The surface this binder covers is mostly helical, a patch of leucine, proline, methionine and alanine among lysines, arginines and glutamates. It belongs to a cytoplasmic protein from an unclassified member of the Elusimicrobiota, and the sequence may be just one domain.

Target: MNKKLLFMIFTDEACKQNHAFMYALECHKKGNKVRIILEGPAAACLNRLPEDGKFSGLFKLAKKNGLIEGVCKTAAGGCSTNKKARNVARMTEAEGLELISDLNGHAGIGRFIKNGYQVLVF

Starting design, a 74-residue minibinder: GLTEDEYDEFFVFVWKARVNSDDLDEFARKLIEFMREKGISVSDIEDILYENKELPGFRKSTVEFAVRKVKEGA

Every structure and every shift in binding here comes from computation, not experiment. Each mutant is made from the best design so far, the parent, which gives way only to a predicted improvement.

## N20Y

Binder N20, on helix 1, has no steady contact with the target. In the computational model, does N20Y tighten or loosen the complex?

It tightens the modelled complex, and this mutant becomes the parent. Y20 lies against target K60 and E95 and hydrogen-bonds to E95. The ring probably spans a gap that asparagine cannot.

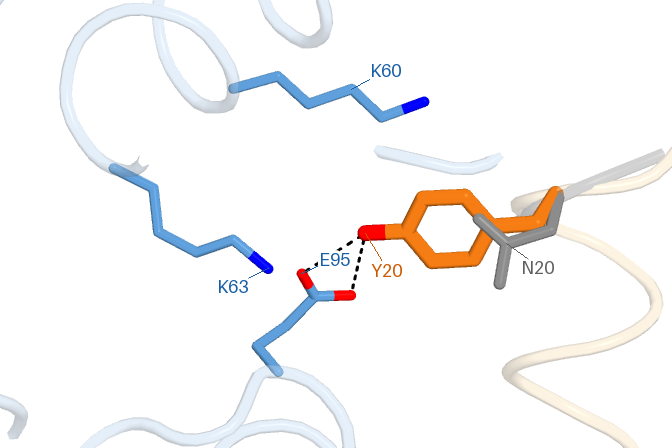
N20Y, with the old side chain gray, the new one orange, and target K60, K63 and E95 blue. Each close-up shows one of several predicted models, with close polar atoms joined by dashes; a bond that most other predictions lack is treated as absent in the text.

## F11M

F11, on helix 1, rests against target N87, R90 and M91. Is F11M predicted to improve on the parent?

Yes, and it is kept. M11 only grazes target R90, but binder K16 and V19 gain hydrogen bonds to target A94 and K60, while some other contacts disappear. A flexible side chain may let the helix settle differently.

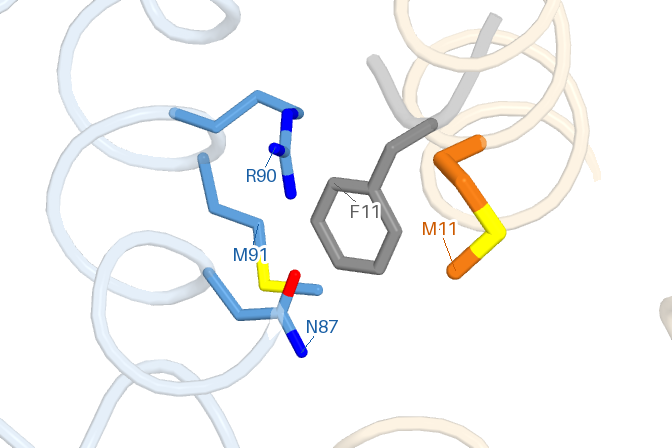
F11M beside target N87, R90 and M91.

## L55E

L55, on helix 3, makes no lasting target contact in this parent. Would ordering L55E give us a better binder?

No, a far worse one is predicted. E55 merely brushes target K84, and binder F58 and T62 lose their contacts with target P50 and E51. The carboxylate may give up water without earning a salt bridge in return.

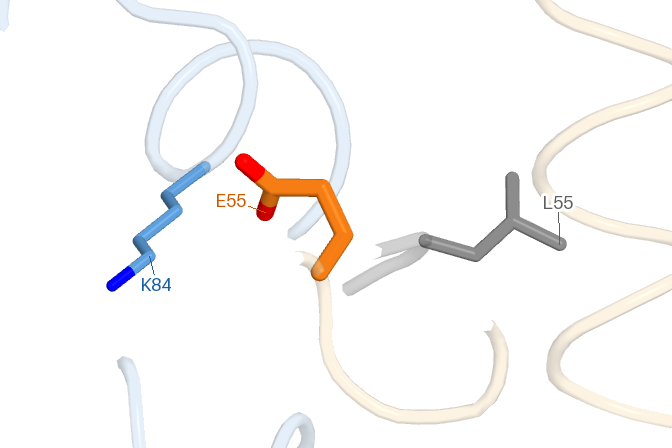
L55E beside target K84.

## V12P

V12, within helix 1, touches target R90 and A94. Does V12P tighten or loosen the modelled complex?

It loosens it greatly. P12 hardly reaches either residue. Proline lacks the backbone hydrogen that a helix needs, so it probably distorts this one.

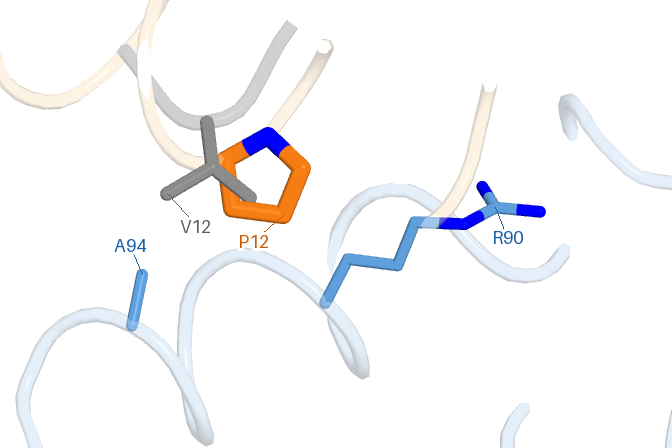
V12P beside target R90 and A94.

## Y7I

Y7, early in helix 1, leans on target K83. Is Y7I predicted to be an improvement?

Yes, and it carries forward. I7 has no steady target contact; binder T62 gains packing against target E51, while binder V12 leaves target A94. These contacts do not readily explain the gain.

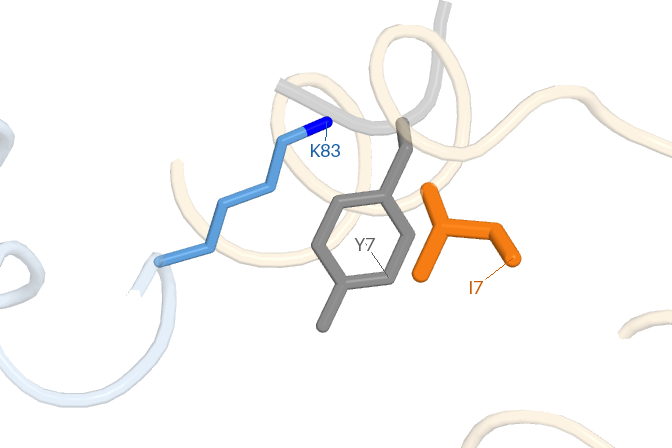
Y7I beside target K83.

## L55E with I7 present

Binder L55 still has no steady partner on the target. Would ordering L55E on this parent give us a better binder?

No, the prediction is a worse binder. E55 skims target K83, K84 and N87, and binder W15 loses target L49. Even with lysines nearby, the charge forms no salt bridge and may again go uncompensated.

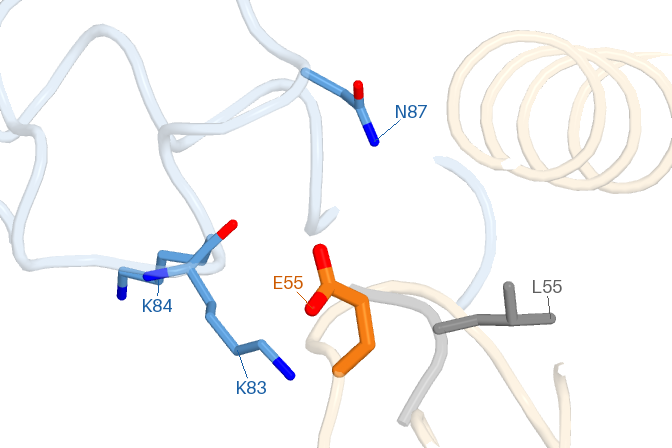
L55E beside target K83, K84 and N87.

## Y20N

Binder Y20 contacts target K60 and E95, with a hydrogen bond to the latter. In the model, does returning to asparagine, Y20N, tighten or loosen the complex?

It loosens it. N20 holds neither residue, and binder K16 loses its hydrogen bond to the backbone of target A94. Tyrosine appears to secure this end of helix 1.

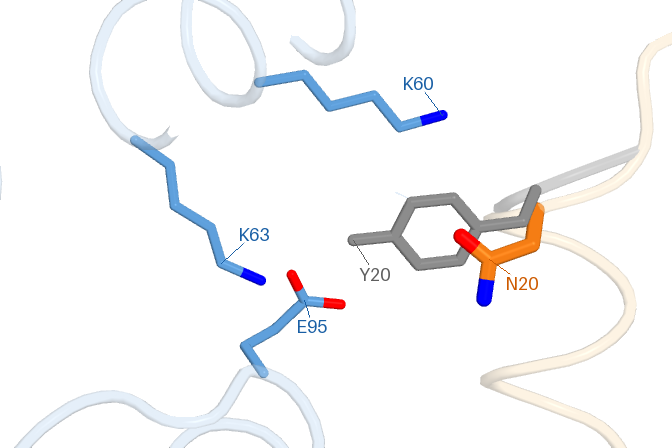
Y20N beside target K60, K63 and E95.

## P56M

P56, on helix 3, sits against target N47. Would you expect P56M to improve on the parent?

It is a predicted improvement, and becomes the parent. M56 touches target P50 and M91 only lightly, but binder L55 now meets target K84 and makes a backbone hydrogen bond to target N87. Removing proline may let helix 3 seat better.

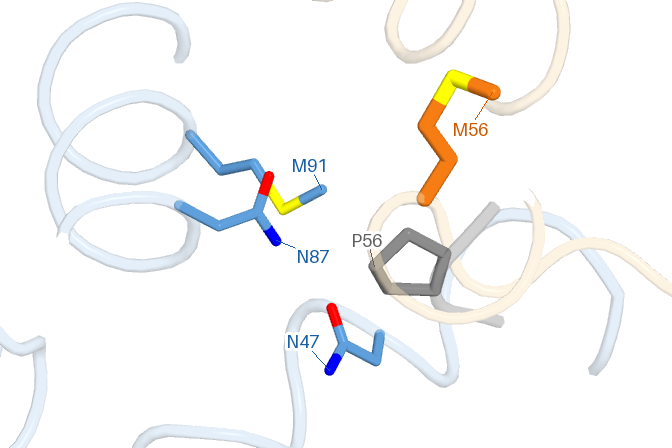
P56M beside target N47, N87 and M91.

## R18E

R18, on helix 1, lies against target P50 and forms a salt bridge with target E51. Would ordering R18E get us a better binder?

No, a far worse one by prediction. The model cannot place this mutant reliably, so there are no new contacts to read. The likely cause is that attraction to E51 becomes repulsion.

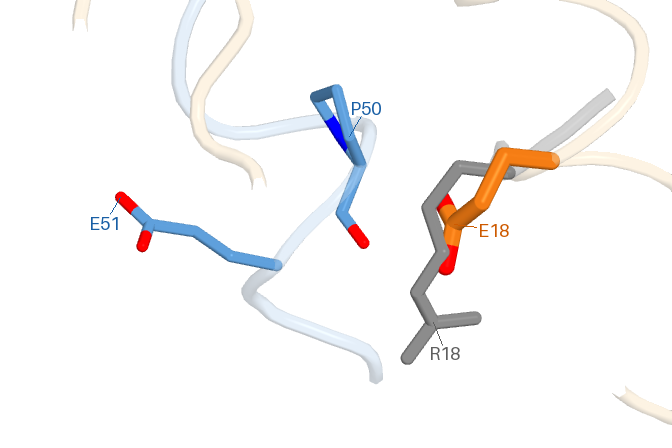
R18E beside target P50 and E51.

## L55I

Binder L55 now contacts target K84 and N87, its backbone hydrogen-bonded to N87. Does L55I tighten or loosen the computed complex?

Neither; it is about as tight, so leucine stays. I55 lightly touches target N47, K84, N87 and M91. The exact shape of this side chain seems to matter little.

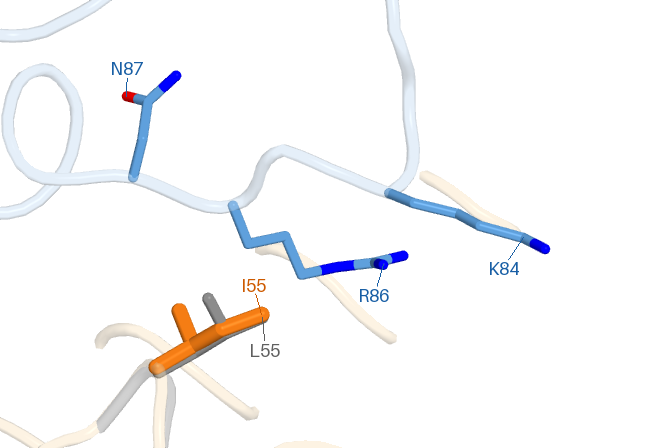
L55I beside target K84, R86 and N87.

## F34L

F34, on helix 2, has no steady target contact. Is F34L predicted to improve on the parent?

Yes, and the replacement is kept. L34 also stays off the target, yet binder D5 and D8 gain salt bridges to target R90 and R86, and binder W15 hydrogen-bonds to the backbone of target L46. Repacking within the binder may reposition helix 1.

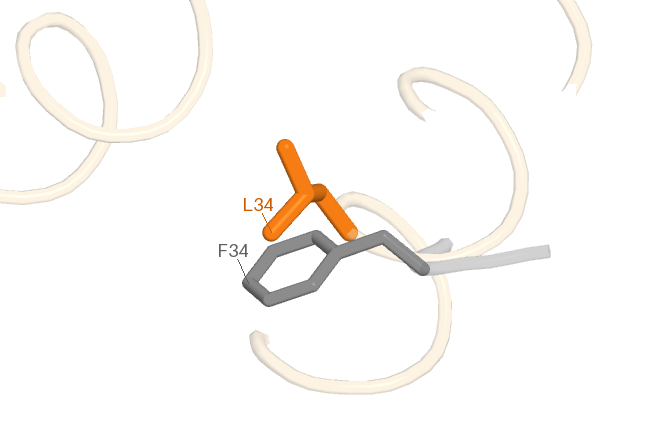
F34L, with no target residue near enough to draw.

## Y20N with L34 and M56 present

Binder Y20 still lies against target K60 and hydrogen-bonds to target E95. Would ordering Y20N now give us a better binder?

No, a worse one is predicted. N20 loses those contacts, and new salt bridges from binder K16 and R59 to target E95 and E51 apparently cannot make up for the ring.

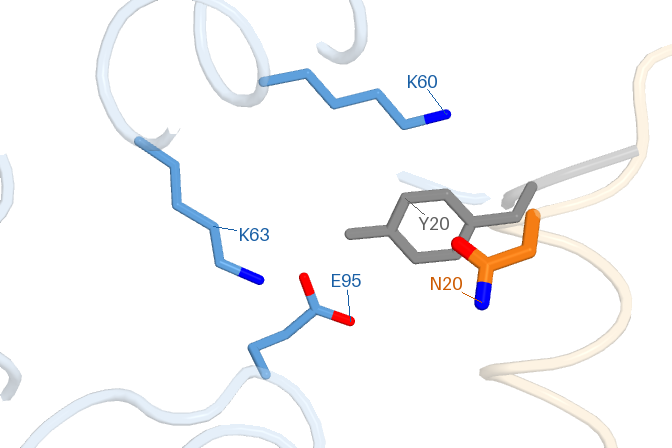
Y20N beside target K60, K63 and E95.

## L55Q

Binder L55 rests on target K84. In the model, does L55Q tighten or loosen the complex?

Neither, to any clear degree, and the parent stands. Q55 meets target N87, while binder M56 loses target N87 and M91. Since glutamine resembles glutamate but is neutral, charge is the likelier problem with L55E.

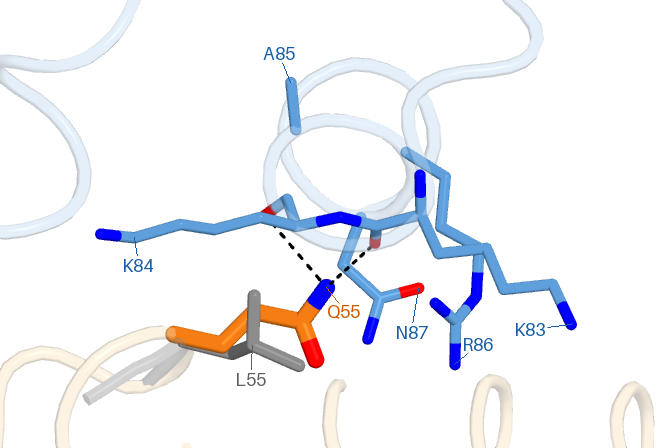
L55Q beside target K83, K84, A85, R86 and N87.

## W15I

W15, on helix 1, nestles among target L46, L49, P50, M91 and E95 and hydrogen-bonds to the L46 backbone. Is W15I predicted to be an improvement?

No, a large step backward. I15 retains only M91. Isoleucine is hydrophobic too, but it is probably too small to fill this space, and its side chain cannot donate a hydrogen bond.

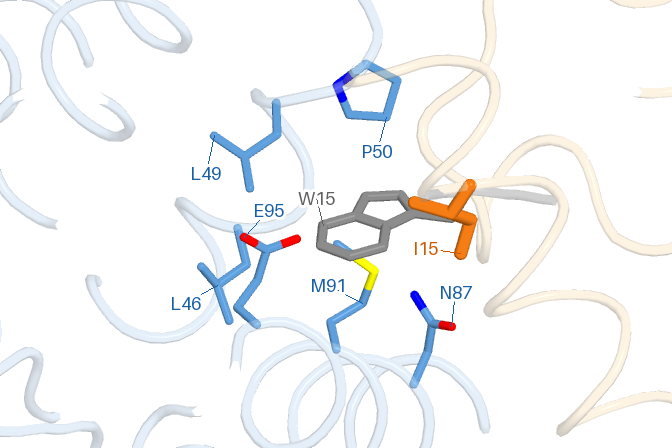
W15I beside target L46, L49, P50, N87, M91 and E95.

## M56L

Binder M56 now lies against target N87 and M91. Would ordering M56L give us a better binder?

No, an equivalent one is predicted, so methionine stays. L56 only grazes target P50. This suggests that losing proline matters more here than methionine's own contacts.

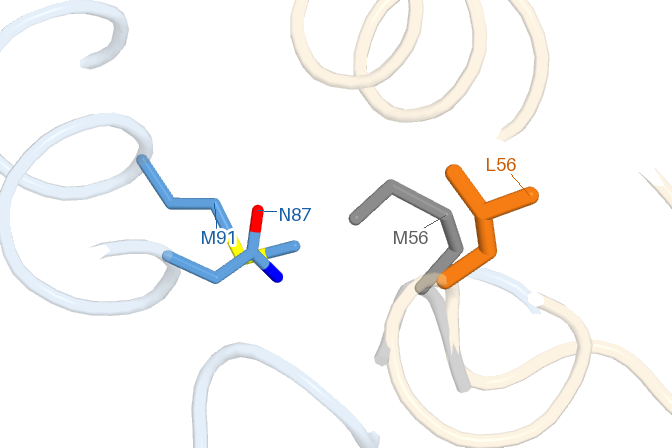
M56L beside target N87 and M91.

## V19L

V19, on helix 1, touches target L49 and P50, and its backbone hydrogen-bonds to target K60. Does V19L tighten or loosen the modelled complex?

Neither; it comes out about the same, and valine remains. L19 keeps those contacts and adds packing against K60, but gains and losses elsewhere may cancel out.

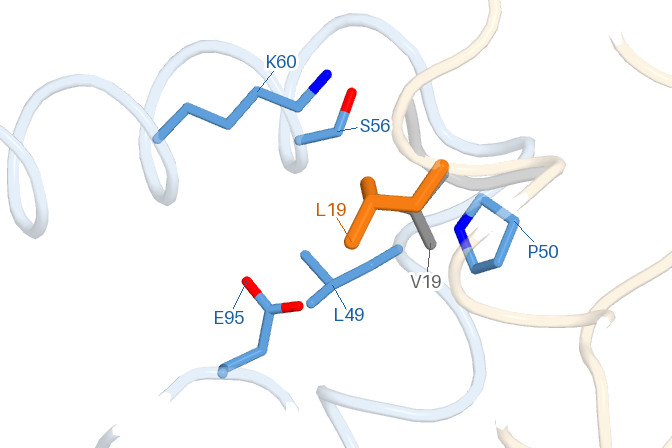
V19L beside target L49, P50, S56, K60 and E95.

## What this target wants

The best design is the F34L mutant, which also carries Y7I, F11M, N20Y and P56M. It is predicted to bind far better than the start, with a confidently modelled interface.

Final design: GLTEDEIDEFMVFVWKARVYSDDLDEFARKLIELMREKGISVSDIEDILYENKELMGFRKSTVEFAVRKVKEGA

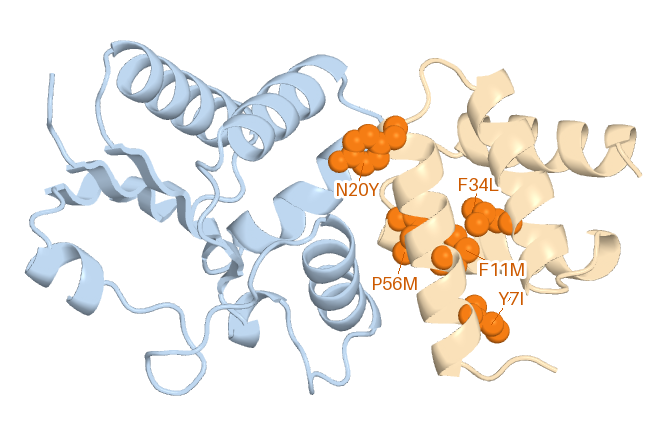
The final complex, with the target pale blue, the binder pale orange, and side chains that differ from the start as orange spheres.

The predictions favor an interface carried by binder helix 1: tryptophan at 15 for the hydrophobic patch around target L49 and M91, arginine at 18 for target E51, and tyrosine at 20 for target K60 and E95. Valine suits 12, and either valine or leucine suits 19. Acidic residues at 4, 5 and 8 pair with target R86 and R90, though no mutant tests them directly.

In supporting positions, the predictions prefer isoleucine at 7, methionine at 11 and leucine at 34 to the original aromatics, along with an uncharged residue at 55 and methionine or leucine at 56. They argue against proline at 12 or 56, glutamate at 18 or 55, and trading the rings at 15 and 20 for smaller side chains.